Gripping this site on the delta subunit of ATP synthase from Flexistipes means covering greasy side chains on a mostly helical surface that is also crowded with charge. A binder has to shield leucines, valines and phenylalanines from water without stranding the glutamates and lysines beside them.

The target sequence is: MISTVISKRYAGALFEIASGENSVSRVLDELQNLIDFYYSNAEFRELVKNPLIPKESKSAVFSELKDKGVISDLLLSFTKLLVEKNRLEELENIVESFSDIYRESRGEAVADVRSVIDMDEKVKDELVSKLNEITGKKVSVQVEKDPSLLGGFLAKIKSTQYDASVKGQLEKLKEEMTG

The starting design is a 94-residue minibinder: SASAAAIAAALSGGLLRRVYLMVRMRGSPEGRRYYREVMAIARRYAERERSPPINPEARRVRRTRGRLARLLGDPDADEDEDEEEREERRRARR

Co-folded model of the target and the binder:
Amino acid sequence: MISTVISKRYAGALFEIASGENSVSRVLDELQNLIDFYYSNAEFRELVKNPLIPKESKSAVFSELKDKGVISDLLLSFTKLLVEKNRLEELENIVESFSDIYRESRGEAVADVRSVIDMDEKVKDELVSKLNEITGKKVSVQVEKDPSLLGGFLAKIKSTQYDASVKGQLEKLKEEMTG
Amino acid sequence: SASAAAIAAALSGGLLRRVYLMVRMRGSPEGRRYYREVMAIARRYAERERSPPINPEARRVRRTRGRLARLLGDPDADEDEDEEEREERRRARR
Repeated sequence: MISTVISKRYAGALFEIASGENSVSRVLDELQNLIDFYYSNAEFRELVKNPLIPKESKSAVFSELKDKGVISDLLLSFTKLLVEKNRLEELENIVESFSDIYRESRGEAVADVRSVIDMDEKVKDELVSKLNEITGKKVSVQVEKDPSLLGGFLAKIKSTQYDASVKGQLEKLKEEMTG
Repeated sequence: SASAAAIAAALSGGLLRRVYLMVRMRGSPEGRRYYREVMAIARRYAERERSPPINPEARRVRRTRGRLARLLGDPDADEDEDEEEREERRRARR
């Protein structure tokens, strides 16, 4: 919770400046490239996660990336600030928060879907169509298999859940009866 | 991905590897050599940022970092501000 609040604040500050420079799309691309590299490179993960690495060393790696043209001045400024404030380890959360802010600004949403079985494309398209109707937004889905559901699926957009599992339907009925 | 490959290429044989080895070989003669190399490189980047006459790129990076810090409510934000930035801010408040 606390890291989510902090990550949203950092992402929000970056979004504000990027918006004023008309560079939001480029900044998002650069952030995504960094996080893709984070997942694929253990040395970079060490740089991000290890607090014993001198701040000057961490900052210099980002300066090298800027010199090589793979990140912008804005992102160099941002990553240097993260290093200075001991927030570089929040990079993954910050990128997620920035992506969320961007999607919200465009009237888009992401639904996290858990399903008993893999969804075929027809079922996925129907779910997307239904969620678009309910939310009034352009929804995309991320599906994961969850065998612990009795049947159906559970879809979540931010803090709101849309539950079609048998288990969830029983709990919802129970709440209505007691409540 | 192609994006991760571009970053990997940019960092190939460079500072990231030396930082990693500095940590992994800590306490050995090799680790101390990597430490000296890394810190020498880091000092050159830091000096480039501070050196008069001001590198326009380094000035933009410092100015933008200050803007970000002010948006986050950082009490130290004004330490990164130069004289021209302070004057611009004062004029904007008028």

The binder's first two helices cover a hydrophobic patch around the target's Phe37, Leu47, Val61 and Leu65. Its third helix runs past Glu56 and Asp67, and its fourth reaches toward Ala13, Ile17 and Ser77. Each round makes substitutions in the incumbent, the best design so far, and is compared with it. All structures and binding effects here are computed, and only experiments could confirm them.

## Round 1: Ala10, Leu11 and Leu15

Changing the binder's alanine 10 to glycine, leucine 11 to threonine and leucine 15 to tyrosine gives a variant that greatly underperforms in silico, with no reliable bound structure. In the incumbent, Ala10 rests against the target's Lys68 and Val70, Leu11 against Phe37, Glu64 and Leu65, and Leu15 against Ala60 and Val61. Glycine loosens helices, threonine offers less greasy surface and tyrosine needs more room, so any of them could be responsible.

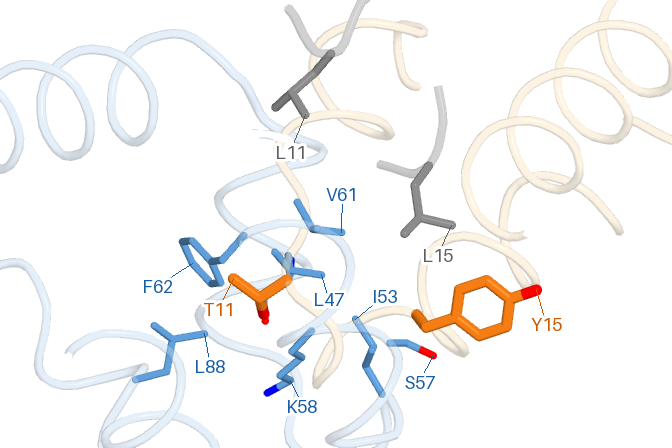
Leucine 15 to tyrosine and leucine 11 to threonine, overlaid on the earlier pose near the target's Leu47, Ile53 and Val61, with old side chains gray, new ones orange and target residues blue. In every panel, a dashed line is a polar contact in that particular model; the description keeps to bonds found in a majority of the models.

## Round 2: Arg67

Arginine 67 to glutamine, in the binder's fourth helix, makes no appreciable predicted difference. The arginine lies against the target's Ile17 and forms a salt bridge with Glu21, while the neutral glutamine only grazes Ile17. That bridge appears dispensable, and the starting design stays the incumbent.

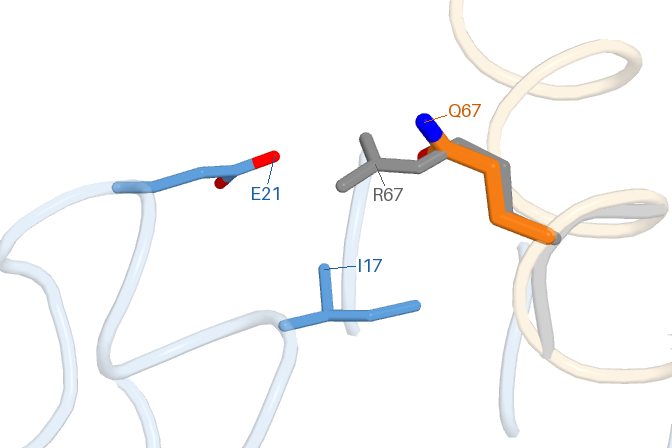
Arginine 67 to glutamine, with the target's Ile17 and Glu21.

## Round 3: Leu16, Arg48 and Val61

Together, the binder's leucine 16 to tyrosine, arginine 48 to lysine and valine 61 to glutamine are predicted to destabilize the complex severely. Tyr16 keeps most of the leucine's neighbors and adds hydrogen bonds to the target's Asn41 and the backbone of Phe44, but loses Leu47. Lys48 preserves the salt bridge to the target's Asp67. Gln61 retains a backbone hydrogen bond to the target's Ser77 while giving up the valine's packing against Asp73, Leu76 and Ser77. Lost packing may outweigh the new hydrogen bonds, though no substitution can be singled out.

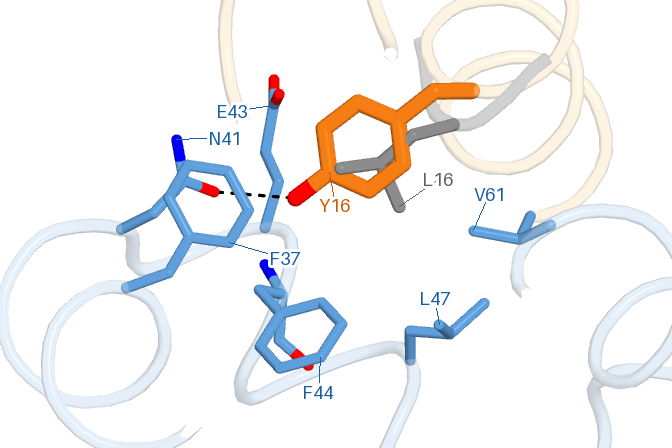
Leucine 16 to tyrosine, among the target's Phe37, Asn41, Phe44 and Leu47.

## Round 4: Val19

With valine 19 changed to phenylalanine in its second helix, the binder underperforms in silico by a wide margin. The valine sits against the target's Ile53, and the ring reaches Glu46 and Leu47 as well. Meanwhile, the binder's Tyr20 loses the target's Glu46 and its Val23 loses Ile53. The larger side chain seems to gain contacts by displacing its neighbors, which suggests there is little spare room here.

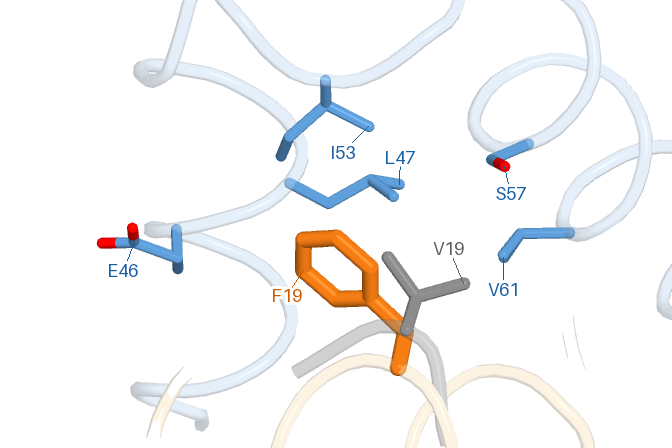
Valine 19 to phenylalanine, near the target's Glu46, Leu47 and Ile53.

## Round 5: Leu72

Leucine 72 to methionine, in the loop after the binder's fourth helix, leaves predicted stability about level. Either residue nestles against the target's Arg9, Tyr10 and Ala13 and makes a backbone hydrogen bond to Arg9. A flexible hydrophobic side chain of similar size apparently does the same job, and the incumbent keeps its leucine.

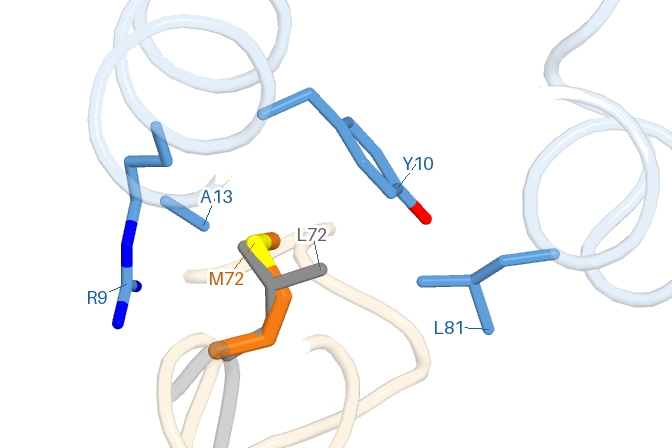
Leucine 72 to methionine, beside the target's Arg9, Tyr10 and Ala13.

## Round 6: Glu49

Glutamate 49 to aspartate, in the binder's third helix, is neutral in silico. The shorter acid still forms the salt bridge with the target's Lys80, probably because a lysine is flexible enough to meet either one. The substitution is not carried forward.

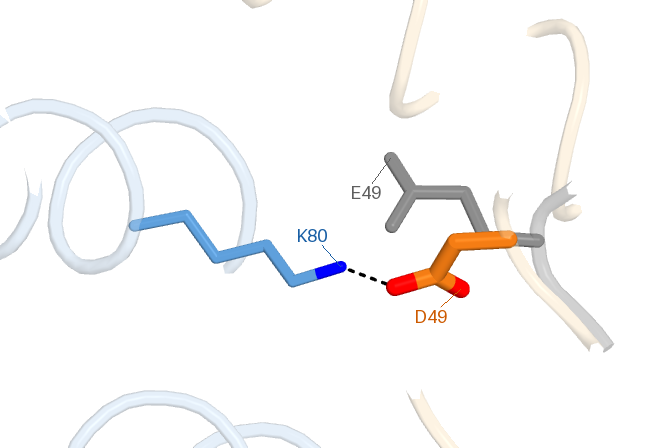
Glutamate 49 to aspartate, with the target's Lys80.

## Round 7: Glu79

Swapping glutamate 79 to aspartate in a binder loop neither outperforms nor underperforms in silico. Neither acid holds a lasting contact with the target in this comparison. Elsewhere, the binder's Thr64 slips off the target's Leu74 at no evident cost, and the incumbent stands.

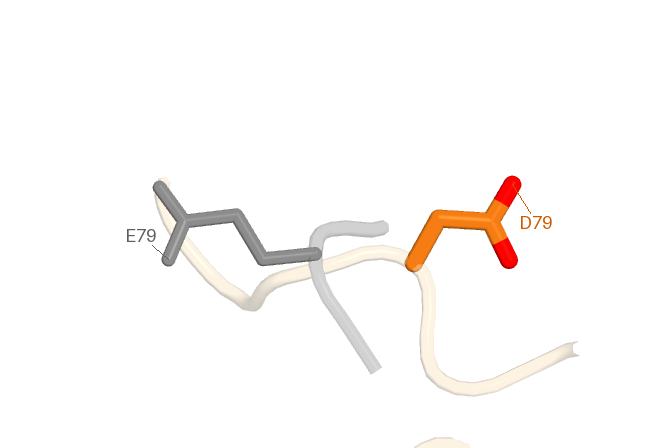
Glutamate 79 to aspartate, with no target residue close enough to be drawn.

## Round 8: Leu11, Leu16 and Arg26

The binder's leucine 11 to arginine, leucine 16 to tyrosine and arginine 26 to phenylalanine are jointly predicted to destabilize the complex sharply, and no dependable pose emerges. Both leucines normally cover the target's Phe37, whereas Arg26 merely brushes Leu52. Burying a charge at position 11 is a plausible problem, but Tyr16 also appeared in round 3, and the loop substitution could contribute too.

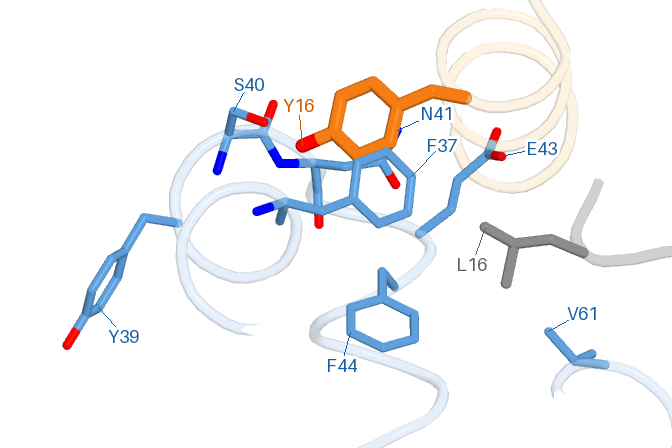
Leucine 16 to tyrosine, overlaid on the earlier pose near the target's Phe37, Asn41 and Phe44.

## Round 9: Leu71

Leucine 71 to isoleucine, in the binder's fourth helix, performs on a par with the incumbent in silico and is not kept. Both isomers lie against the target's Ala13, Glu16 and Ile17, so the position of the branch seems unimportant. A distant backbone hydrogen bond from the binder's Ala10 to the target's Lys68 disappears without an apparent penalty.

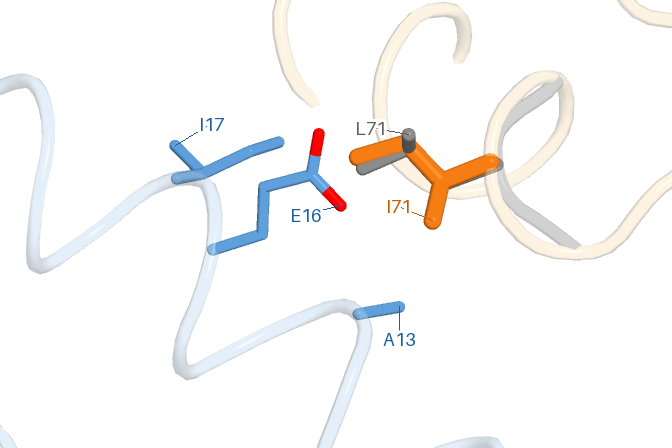
Leucine 71 to isoleucine, against the target's Ala13, Glu16 and Ile17.

## Round 10: Gly14, Glu57 and Arg67

A binder carrying glycine 14 to alanine, glutamate 57 to lysine and arginine 67 to tryptophan heavily underperforms in silico and cannot be placed on the target with confidence. Gly14 lies in the short loop between the first two helices, just touching the target's Glu64, and may allow a turn that alanine resists. Lys57 reverses a charge that paired with the target's Lys66, and Trp67 brings bulk to the spot by Ile17 and Glu21. Round 2 suggests that losing the arginine's salt bridge is not enough to explain the result.

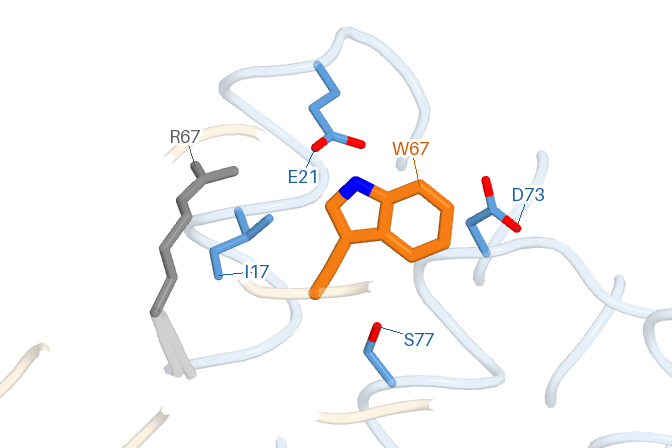
Arginine 67 to tryptophan, overlaid on the earlier pose near the target's Ile17 and Glu21.

## Round 11: Ile7, Arg65 and Arg67

A large destabilization is predicted when the binder takes isoleucine 7 to alanine, arginine 65 to serine and arginine 67 to phenylalanine. No trustworthy bound arrangement is found. In the incumbent, Ile7 fits against the target's Asn33, Leu34 and Phe37, and Arg65 stretches along Ser77 and Leu81. Shortening both probably removes useful packing, although their effects cannot be separated from that of the new ring at position 67.

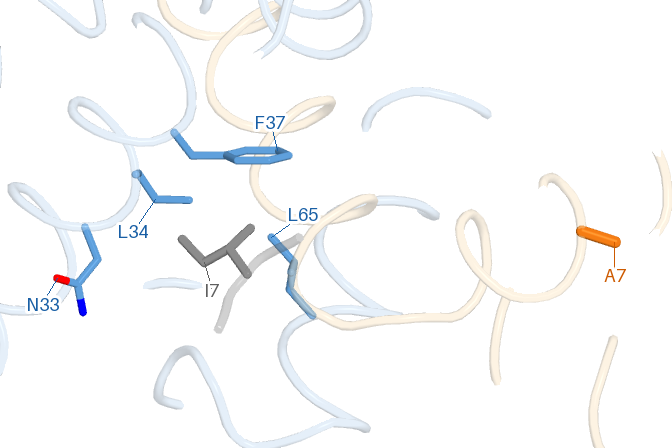
Isoleucine 7 to alanine, overlaid on the earlier pose near the target's Asn33, Leu34, Phe37 and Leu65.

## Round 12: Asp76

Aspartate 76 to glutamine, in a binder loop, has essentially no predicted effect. The aspartate only skims the target's Lys85, and the glutamine finds no regular partner. So faint a contact probably contributes little, and the incumbent is unchanged.

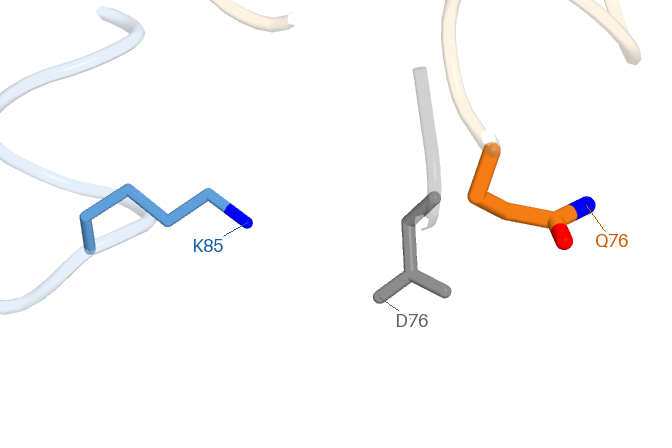
Aspartate 76 to glutamine, near the target's Lys85.

## Round 13: Ala10

Alanine 10 to phenylalanine, in the binder's first helix, is predicted to destabilize the complex. The alanine tucks against the target's Lys68 and Val70, but the phenylalanine makes no consistent target contact, and the binder's Ile7 loses Leu34. The ring is probably too big for the space and may nudge the helix out of place.

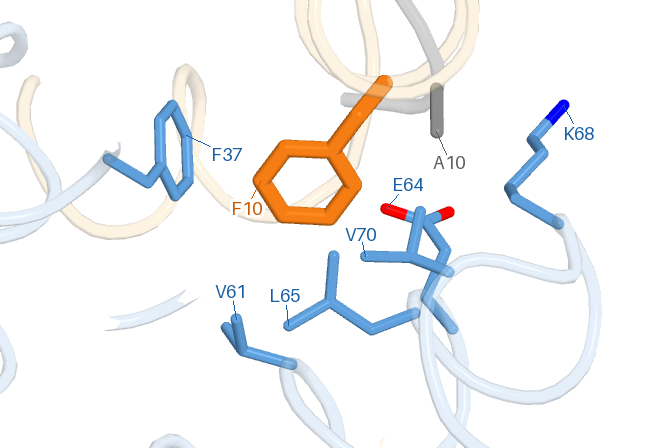
Alanine 10 to phenylalanine, near the target's Glu64, Leu65, Lys68 and Val70.

## Round 14: Arg26

Arginine 26 to leucine, in the loop after the binder's second helix, underperforms drastically in silico and yields no credible pose. The arginine hardly reaches the target's Leu52, so its contacts do not explain the loss. It may support the binder's own shape, which would also fit round 8, where phenylalanine occupied this position.

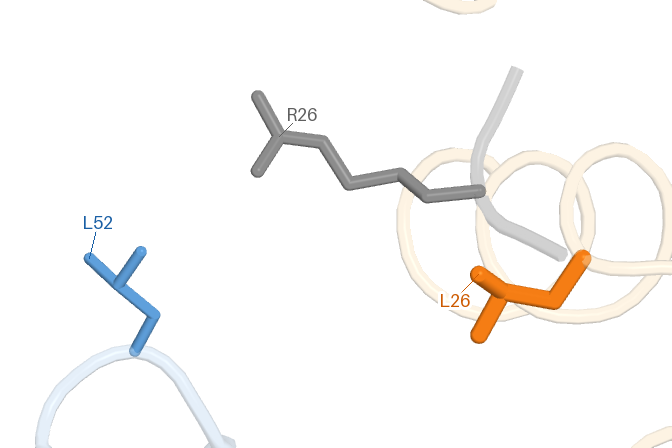
Arginine 26 to leucine, overlaid on the earlier pose near the target's Leu52.

## Round 15: Met25, Gly66 and Leu68

Combining the binder's methionine 25 to glycine, glycine 66 to asparagine and leucine 68 to arginine produces a design that outperforms in silico. It becomes the incumbent with all three substitutions. Positions 25 and 66 make no sustained target contact before or after. Leu68 lay against the target's Ala13, Ile17, Ser77 and Phe78, while Arg68 keeps only Ile17 and adds a salt bridge to Glu21.

The surroundings shift too. The binder's Leu72 gains the target's Ile17 and Leu81, and its Pro75 meets Tyr10. The binder's Glu57 and Arg60 lose their salt bridges, but Glu57 also escapes the like charge of the target's Asp73. The fourth helix seems to settle differently, and the credit belongs to the group of substitutions.

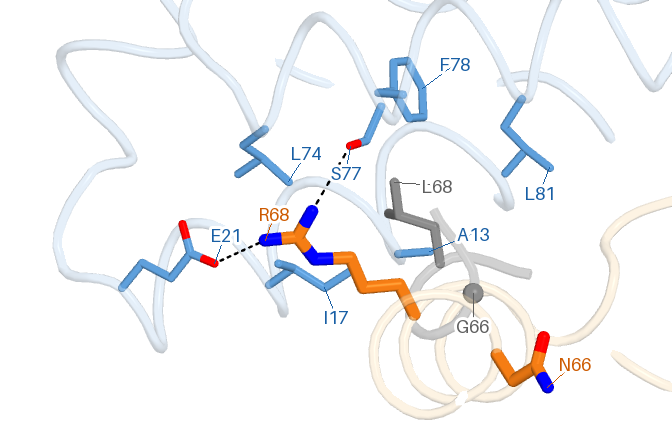
Leucine 68 to arginine and glycine 66 to asparagine, near the target's Ile17, Glu21, Ser77 and Phe78.

## Round 16: Met22

Methionine 22 to serine, in the binder's second helix, is predicted to stabilize the complex further and is carried forward. The methionine only flanks the target's Pro54 and Ser57, and the serine makes no persistent contact. The binder's Val19, Met39 and Tyr45 also let go of the target's Ile53, Pro54 and Ala60, respectively. These losses do not explain the gain, though a smaller polar residue may relieve crowding at the rim.

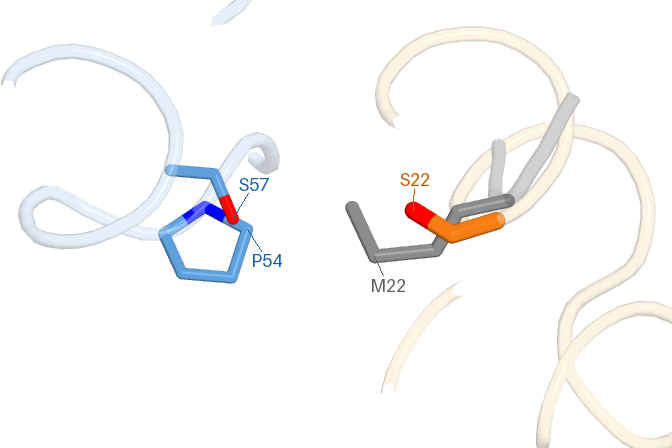
Methionine 22 to serine, near the target's Pro54 and Ser57.

## What the target asks of a binder

The best design comes from round 16 and carries Ser22, Gly25, Asn66 and Arg68. It far outperforms the start in silico, with a confidently modelled interface.

Its sequence is: SASAAAIAAALSGGLLRRVYLSVRGRGSPEGRRYYREVMAIARRYAERERSPPINPEARRVRRTRNRRARLLGDPDADEDEDEEEREERRRARR

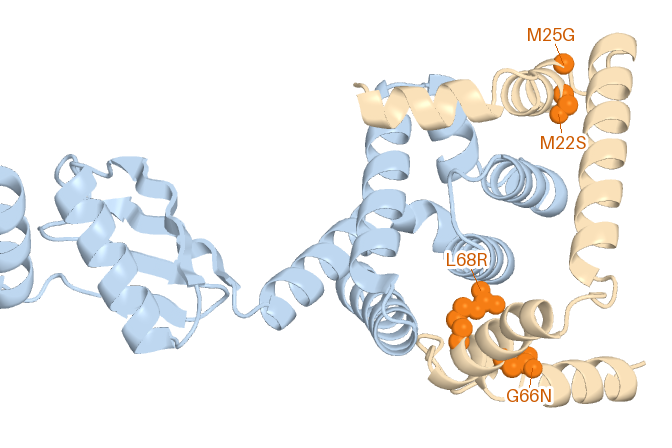
The whole final complex, with the target pale blue, the binder pale orange and side chains that differ from the start as orange spheres.

The predictions favor aliphatic side chains at binder positions 7, 11, 15 and 16, covering the target's patch around Phe37, Leu47, Val61 and Leu65, although these positions were only varied in combination with others. They favor compact residues nearby: alanine at 10, valine at 19 and serine at 22. At the other end, binder positions 71 and 72 suit medium-sized hydrophobic residues, which finish against the target's Ala13, Ile17, Phe78 and Leu81.

Around these patches, the final model pairs the binder's Arg17, Arg48, Glu49 and Glu79 with the target's Glu43, Asp67, Lys80 and Lys85. Where tested, such acids tolerate a change in length. The binder's Arg68 still lies on the target's Ile17, but its bridge to Glu21 does not persist, so that pairing is not a clear requirement.

The predictions disfavor phenylalanine at binder positions 10 and 19, a hydrophobic replacement for Arg26, and combinations that shrink the central hydrophobic residues or make them polar. On this surface, they reward a close fit more than extra bulk or added contacts.